Fitting a nanobody to a Campylobacter beta-lactamase

The starting design is a 125-residue nanobody that rests all three binding loops against a largely helical, acidic surface of a Campylobacter beta-lactamase. Every structure and every shift in binding described here comes from computation, not experiment.

The target sequence is: MKKIVFLALILSLASGFDIDDYDRGNEALNAGDYATAYEIFYDGCEQKDVLSCEALGDMFVNEEINEQMDSDLKKHSNIELGVSYFMKSCDLGYQNACDDVMSLKDDLNITLPSGVYENAKARYDELFEEFKEQEANKTVEEEESKAKK

The starting nanobody, numbered sequentially rather than by an antibody scheme, is: QVQLVESGGGSVQAGGSLRLSCAASGQKRRLKNMGWFRQAPGKEREGVAALLGSPVSTYYADSVKGRFTVSLDNAKNTVYLQMNSLKPEDTALYYCAASNRGGTILYFLKNPDYWGQGTQVTVSA

A model of the two together, with the target as the first chain:
Amino acid sequence: MKKIVFLALILSLASGFDIDDYDRGNEALNAGDYATAYEIFYDGCEQKDVLSCEALGDMFVNEEINEQMDSDLKKHSNIELGVSYFMKSCDLGYQNACDDVMSLKDDLNITLPSGVYENAKARYDELFEEFKEQEANKTVEEEESKAKK
Amino acid sequence: QVQLVESGGGSVQAGGSLRLSCAASGQKRRLKNMGWFRQAPGKEREGVAALLGSPVSTYYADSVKGRFTVSLDNAKNTVYLQMNSLKPEDTALYYCAASNRGGTILYFLKNPDYWGQGTQVTVSA
Repeated sequence: MKKIVFLALILSLASGFDIDDYDRGNEALNAGDYATAYEIFYDGCEQKDVLSCEALGDMFVNEEINEQMDSDLKKHSNIELGVSYFMKSCDLGYQNACDDVMSLKDDLNITLPSGVYENAKARYDELFEEFKEQEANKTVEEEESKAKK
Repeated sequence: QVQLVESGGGSVQAGGSLRLSCAASGQKRRLKNMGWFRQAPGKEREGVAALLGSPVSTYYADSVKGRFTVSLDNAKNTVYLQMNSLKPEDTALYYCAASNRGGTILYFLKNPDYWGQGTQVTVSA
């Protein structure tokens, strides 16, 4: 009986924003190429990549974006835009971005708009409870598996 | 200037435990990524354990999973490495590392922004 070697044509599927794109954004940041980093993270955030939304918020807070890159700075402060992108990431389920919002008040003593700190905290706690439930379910499954062996 | 100062290294018999500490200072906001690397004599430095953003995003090298636990005390700006069931092959200089920015585990393992000076861990057979 001959085995047929199946040659699969591996197609490079065009996908949306992925982790390699996010890492290119970080490489641009590390090189001080803020225009490239902004474009990458803006595109990722528009595609609901939570890491890119957080990174974009960080770039605003660190004043790495200017009015030529994003004209919203003509009408909004760096902090306002930073908080907006952090909250977008937080709302999409990235717990670290919820913490970023809180850190502006906790670490920098920045006054946040009414309710923003409390909303970030509530979402943070909600995501933490989801994590705890997942870990508890994993432990039960492991104990049941041991008991049956 | 962000500074990372490790402590808690020492000598222990195989099967023992140690707890390493890394205190961060000089940062404006809490650091986003913090973790531990080690370098054994004659080997390349390797990532051991890390917290990526919040505590629920963790990394462990396969060689330490189930034995080591990384944790953070935000009030003290201090990351810990609890090392249990230590083996002679865990003998190394242990470094704390951190970054201002978020990122993937792969990016953090390649390019942390800040390094501590290291603390020696020696595990006798």

In CDR1, Arg29 forms salt bridges with target Asp58 and Asp100, Arg30 with target Asp99, Asp106 and Asp107, and Lys32 with target Glu54 and Asp100. In CDR2, Val56 leans against target Phe128 and Phe131. In CDR3, Arg101 pairs with target Glu64, while Gly103, Thr104 and Tyr107 follow the target helix around Tyr22. This design is our first baseline, the running best against which a variant is judged.

What happens with p.Lys28Asn/p.Gly53Gln? The calculation strongly disfavors it. Binder Lys28 only grazes target Asp107 and Leu108, and binder Gly53 grazes target Asn96, yet the variant cannot be placed reliably. Such faint contacts do not explain so large an effect.

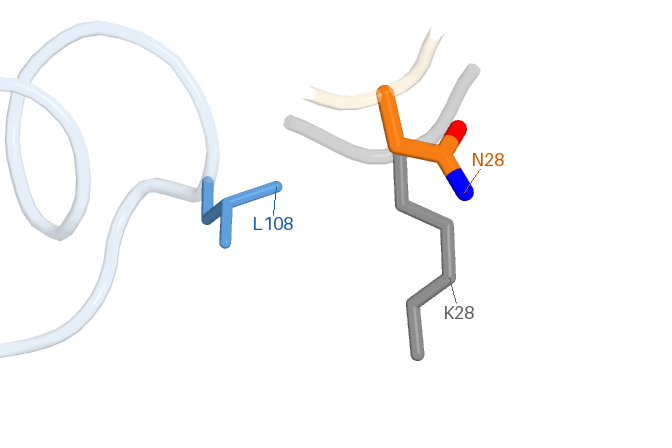
The p.Lys28Asn site beside target Leu108, with the old side chain gray, the new one orange and the target blue. The close-ups each come from a single predicted structure, whose polar contacts are dashed; the text counts only contacts that most of the models share.

How does p.Arg30Trp/p.Thr104Pro/p.Asp113Ser fare? It comes out about even, and the baseline stays. Binder Trp30 exchanges arginine's salt bridges for nonpolar contact with target Phe86, Leu104 and Leu108, and binder Pro104 gives up a hydrogen bond to target Asp23. The nanobody shifts, losing its Arg29 salt bridges but gaining hydrogen bonds elsewhere, so gains may offset losses.

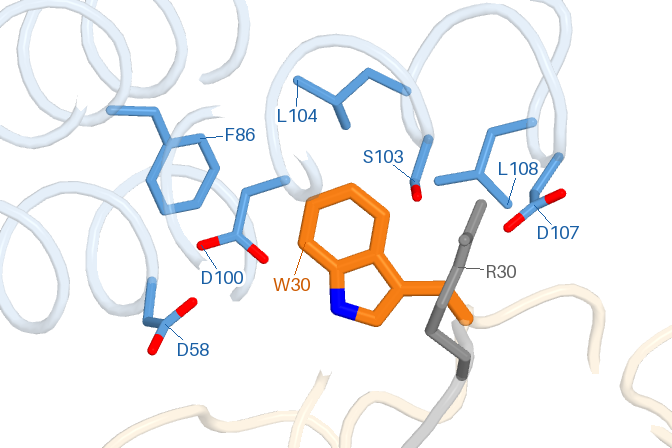
The p.Arg30Trp site with target Phe86, Leu104, Asp107 and Leu108.

What would you expect of p.Arg30Asn/p.Gly102Ser? It is heavily disfavored, with no dependable binding arrangement. Short, neutral asparagine offers neither arginine's salt bridges nor tryptophan's broad nonpolar face, which may be the trouble. Replacing binder Gly102, near target Tyr22, could also contribute.

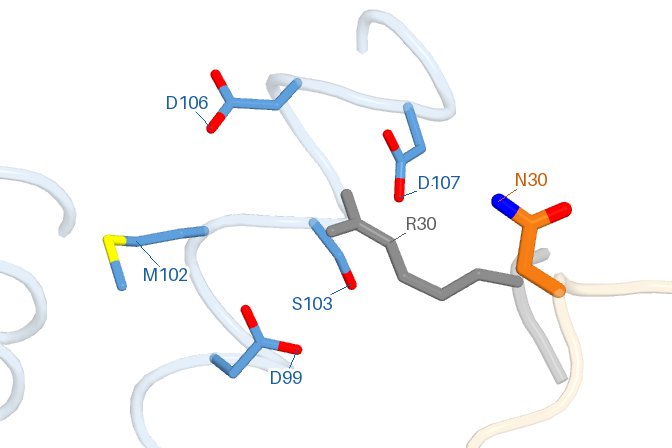
The p.Arg30Asn site with target Asp99, Asp106 and Asp107.

And p.Val56Ile/p.Thr104Glu? This pair is disfavored by a wide margin. Binder Ile56 keeps little of valine's contact with the target phenylalanines. Binder Glu104 loses threonine's fit against target Ile19 and Tyr22 and its hydrogen bond to Asp23, plausibly because the two acids repel.

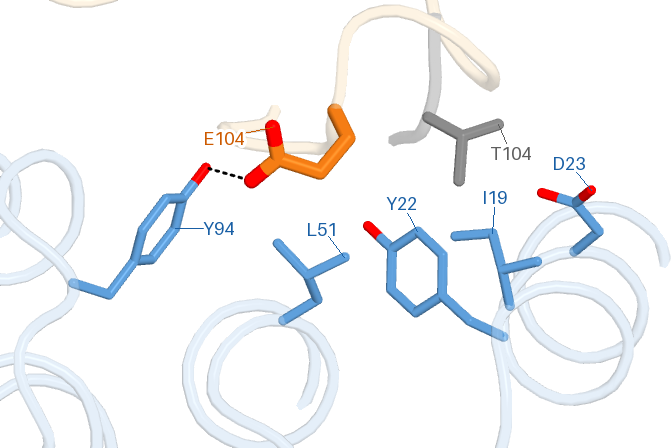
The p.Thr104Glu site with target Ile19, Tyr22, Asp23 and Tyr94.

Where does p.Arg101Lys/p.Gly103Asp land? It is strongly disfavored, and its placement is uncertain. Lysine keeps the charge but may not reproduce arginine's contacts with target Leu29 and Glu64. Aspartate brings negative charge toward an acidic surface, where glycine's backbone bonds to target Tyr22.

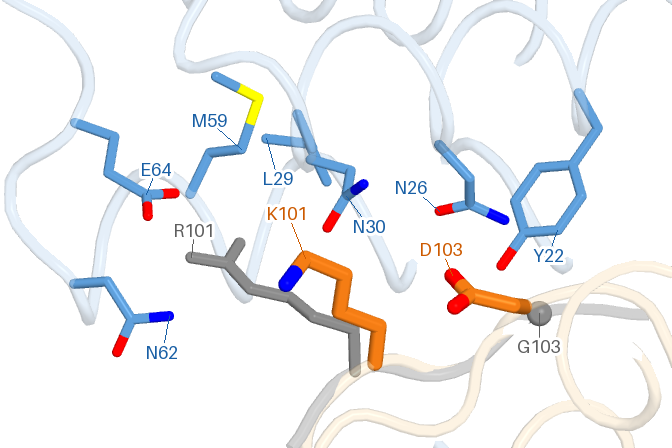
The p.Arg101Lys/p.Gly103Asp variant laid onto the baseline pose, near target Tyr22, Leu29 and Glu64.

What about p.Pro55Phe/p.Gly103Tyr? The calculation favors it, and both substitutions enter the baseline. Binder Tyr103 lies against target Asn26 and hydrogen-bonds to Asn30, while binder Gly102 takes over the backbone bond to target Tyr22. Binder Phe55 finds no steady partner here. The contacts point to tyrosine, whose ring and hydroxyl suit these amides, but the substitutions are not tested separately.

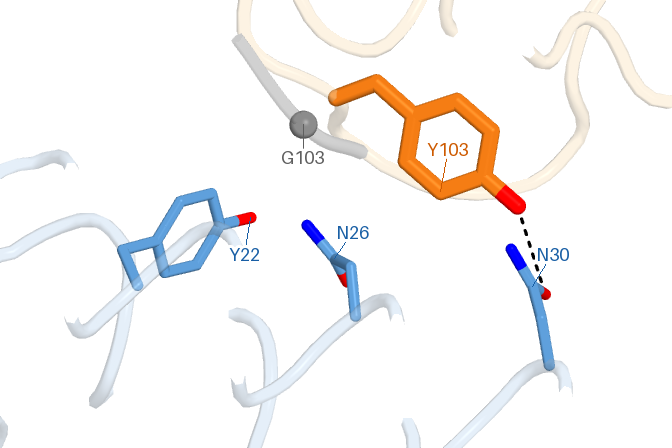
The p.Gly103Tyr site with target Tyr22, Asn26 and Asn30.

How is p.Gly102Arg/p.Tyr103Phe/p.Tyr107Ser received? It is sharply disfavored, and no trustworthy complex emerges. Both binder tyrosines hydrogen-bond to target Asn30 in the baseline, and Tyr107 also covers target Asp23, Asn26 and Glu27. Removing one's hydroxyl and the other's ring may loosen that fit, and arginine may crowd the loop.

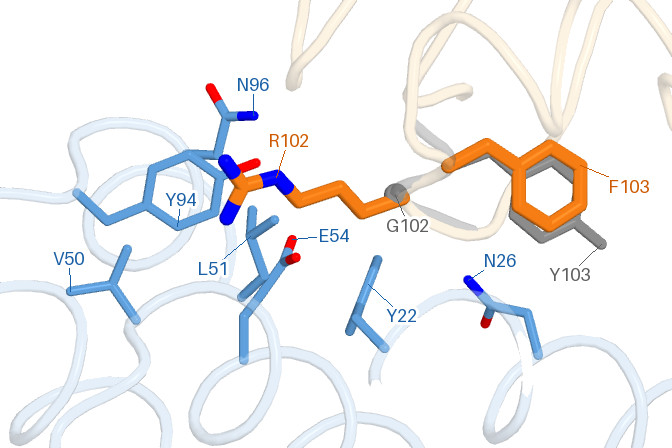
The p.Gly102Arg/p.Tyr103Phe substitutions laid onto the baseline pose, near target Tyr22, Asn26 and Glu54.

What follows from p.Arg29Ser/p.Arg101Phe? The calculation strongly disfavors the pair and cannot settle on its position. Neither new side chain can replace the arginines' salt bridges to target Asp58, Asp100 and Glu64, suggesting that charge pairing helps locate the nanobody.

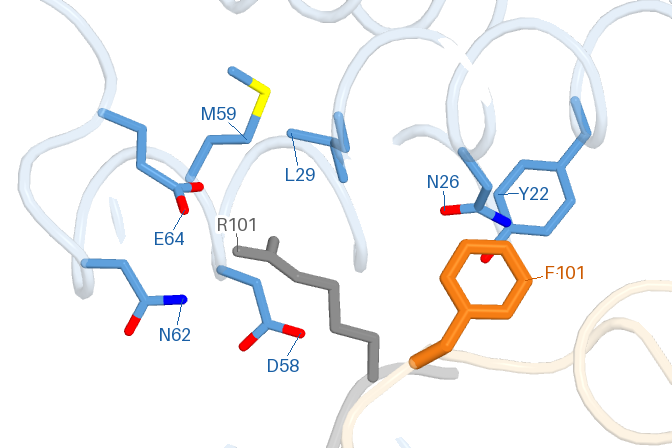
The p.Arg101Phe substitution laid onto the baseline pose, near target Leu29, Asp58 and Glu64.

Which way does p.Gly53Asn/p.Ser54Thr go? It is neither favored nor disfavored to any real degree, and is not kept. Binder Thr54 still rests against target Asn96 and Asp99, although the hydrogen bonds that Gly53 and Ser54 of the binder make there disappear. Those bonds seem dispensable in this setting.

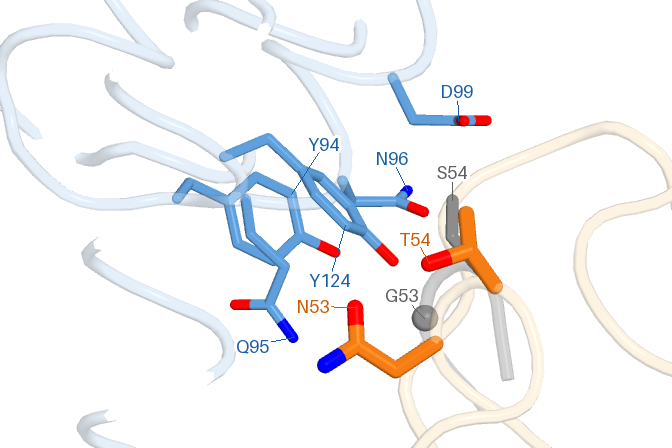
The p.Gly53Asn/p.Ser54Thr sites with target Gln95, Asn96 and Asp99.

What do you make of p.Arg29Phe/p.Tyr107Phe/p.Asp113Glu? It is heavily disfavored. Binder Phe29 trades salt bridges for contact with target Val61, Asn62 and Leu108, and the nanobody moves, separating its Arg30 from target Asp106. Binder Phe107 keeps the ring contacts without the hydrogen bonds, and Glu113 stays unengaged. Losing the arginine is a plausible cause, though not an isolated one.

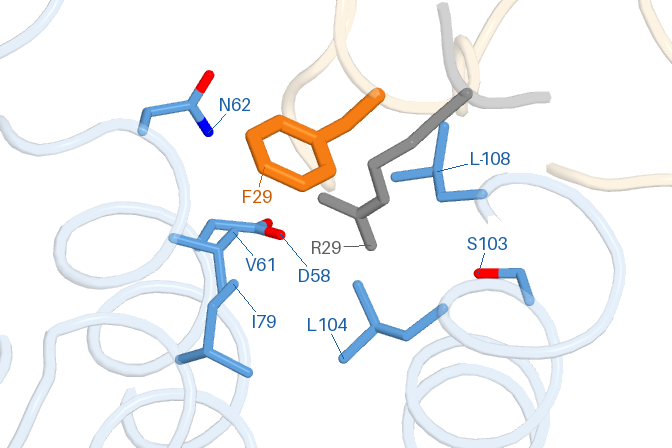
The p.Arg29Phe site with target Asp58, Val61, Asn62 and Leu108.

How about p.Val56Gly/p.Asn100Thr/p.Gly102Asn? This variant is favored and becomes the baseline. Binder Asn102 retains the backbone bond to target Tyr22 and adds hydrogen bonds to Glu54 and Asn96, as suits an amide that can both donate and accept. Binder Gly56 gives up valine's contacts, and binder Thr100 has no lasting partner. Elsewhere, binder Ser54 gains target Tyr124 and binder Phe55 gains target Gln95, while binder Lys32 loses salt bridges. The credit belongs to the combination.

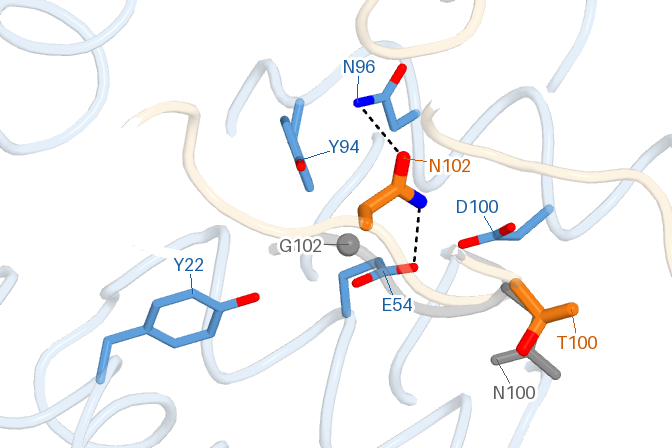
The p.Asn100Thr/p.Gly102Asn sites with target Tyr22, Glu54 and Asn96.

What does p.Arg30Gly/p.Phe55Ile/p.Tyr59Phe do? It is disfavored by a large margin. Glycine erases the salt bridges from binder position 30. Binder Phe55 by now nestles among target Gln95, Tyr124, Leu127, Phe128 and Phe131, whereas the smaller isoleucine reaches only Gln95 and Tyr124. Either loss could matter, while binder position 59 has no steady contact before or after.

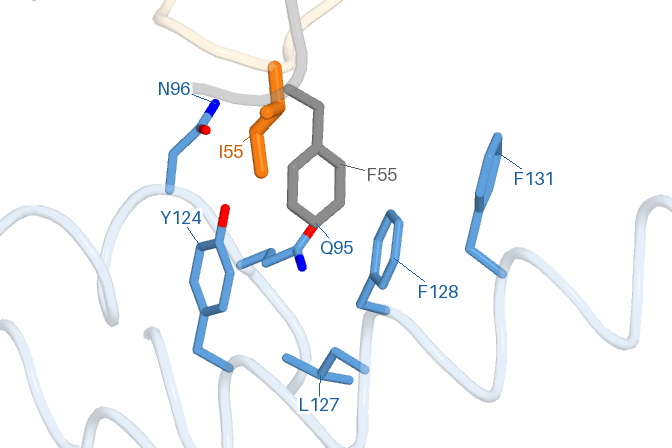
The p.Phe55Ile site with target Tyr124, Leu127, Phe128 and Phe131.

Where would you place p.Ser57Tyr/p.Tyr107Phe? The calculation favors it, and both substitutions are carried forward. Binder Ser57 merely brushes target Phe131, but tyrosine spans Phe131, Lys138 and Val140 and hydrogen-bonds to Glu143. Binder Phe107 stays against the target helix without tyrosine's hydrogen bonds. The added surface at position 57 is the likelier source of the gain.

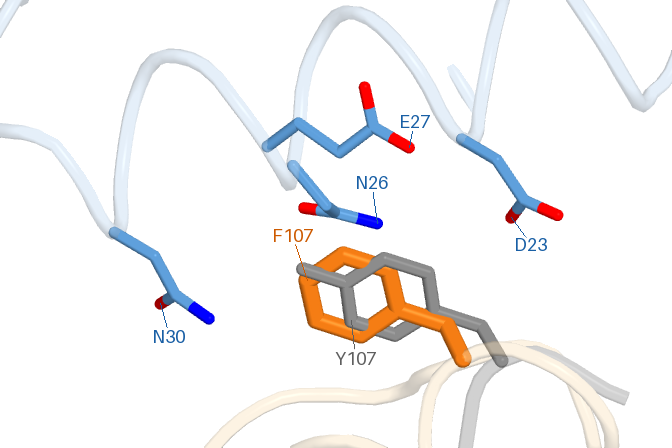
The p.Tyr107Phe site with target Asp23, Asn26, Glu27 and Asn30.

What comes of p.Arg29Tyr/p.Leu52Gly/p.Thr58Tyr? It is strongly disfavored. Like phenylalanine earlier, binder Tyr29 leaves the target acids for the area around Val61, and the pose slides, rearranging the partners of binder Arg30. Binder Gly52 also loses leucine's contact with target Val140, and binder Tyr58 engages nothing. The repeated shift suggests that Arg29 keeps CDR1 in register.

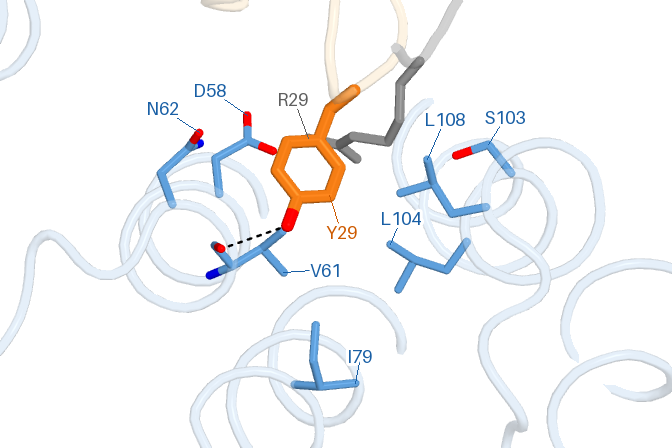
The p.Arg29Tyr site with target Asp58, Val61, Asn62 and Leu104.

How does p.Arg30His/p.Ser54Tyr/p.Tyr57Gln compare? The calculation heavily disfavors it. Binder His30 offers only a hydrogen bond to target Asp107 in place of salt bridges, and binder Gln57 loses tyrosine's contacts. Binder Tyr54 stays by target Asn96 and Tyr124, but its neighbor Phe55 withdraws from target Leu127 and Phe128. Several anchors appear to weaken together.

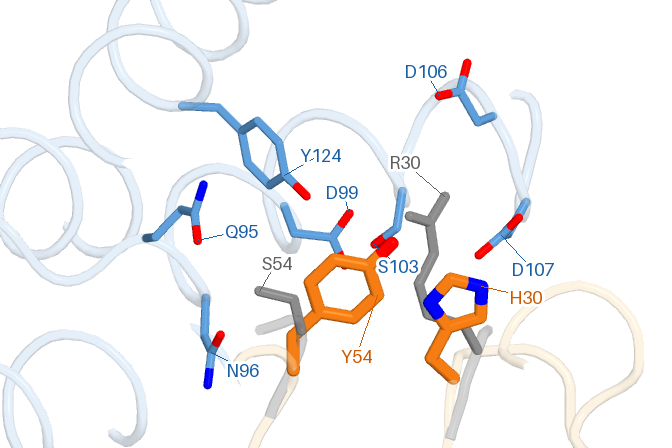
The p.Arg30His/p.Ser54Tyr sites with target Asn96, Asp99, Asp107 and Tyr124.

What is your guess for p.Arg30Asn/p.Phe55Gln/p.Phe107Asp? It is sharply disfavored, with no reliable docking. The binder surrenders a salt-bridging arginine and two well-seated rings, and its new aspartate would probably face repulsion from target Asp23 and Glu27.

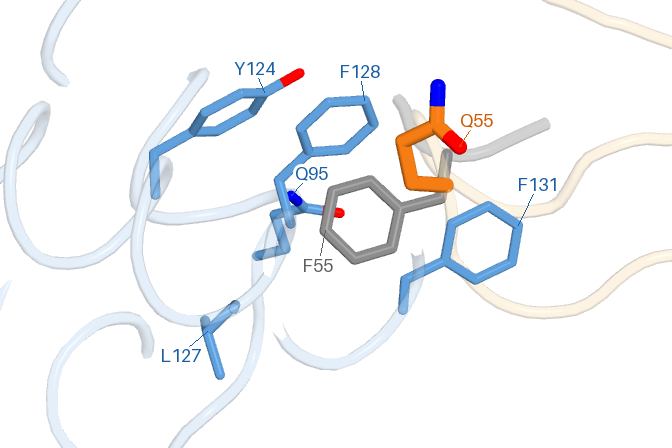
The p.Phe55Gln site with target Tyr124, Leu127, Phe128 and Phe131.

And what of p.Ser54Arg/p.Tyr57Asn/p.Thr104Tyr? It is strongly disfavored. Binder Arg54 gains a salt bridge to target Asp99, but binder Arg29 loses one to target Asp100. Binder Asn57 only skims the surface, and binder Tyr104 lacks threonine's hydrogen bond to target Asp23. Added positive charge apparently cannot make up for these losses.

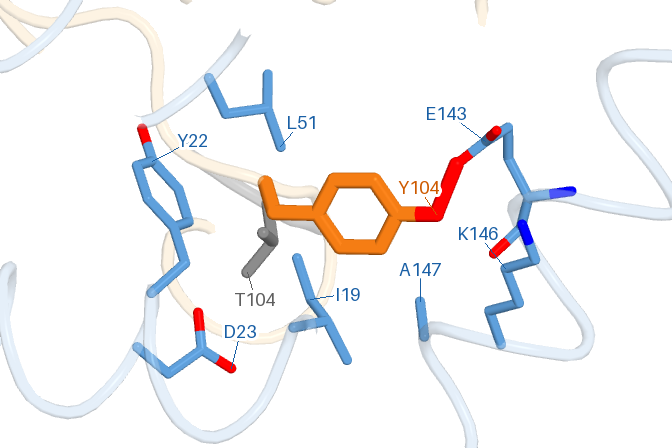
The p.Thr104Tyr site with target Ile19, Tyr22, Asp23 and Leu51.

The best design overall carries p.Pro55Phe/p.Val56Gly/p.Ser57Tyr/p.Asn100Thr/p.Gly102Asn/p.Gly103Tyr/p.Tyr107Phe. The calculation strongly favors it over the start and models its interface with confidence.

Its sequence is: QVQLVESGGGSVQAGGSLRLSCAASGQKRRLKNMGWFRQAPGKEREGVAALLGSFGYTYYADSVKGRFTVSLDNAKNTVYLQMNSLKPEDTALYYCAASTRNYTILFFLKNPDYWGQGTQVTVSA

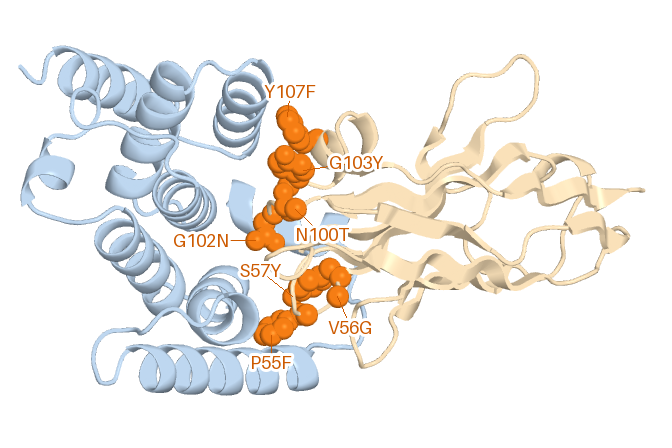
The final complex, with the target pale blue, the binder pale orange and side chains that differ from the start as orange spheres.

So what does this target want? The predictions favor a binder that meets its acids with Arg29, Arg30, Lys32 and Arg101. Around these they favor aromatic rings: Phe55 in the hydrophobic patch near target Phe128, Tyr57 reaching toward target Glu143, and Tyr103 and Phe107 along the helix bearing target Asn26. Compact hydrogen-bonding side chains suit binder positions 102 and 104. Because the substitutions come in groups, these individual roles remain inferences. The predictions argue against putting acids on the contacting face of CDR3, removing the rings at binder positions 55, 57 and 107, or replacing the contacting arginines, where only the variant containing Trp30 breaks even.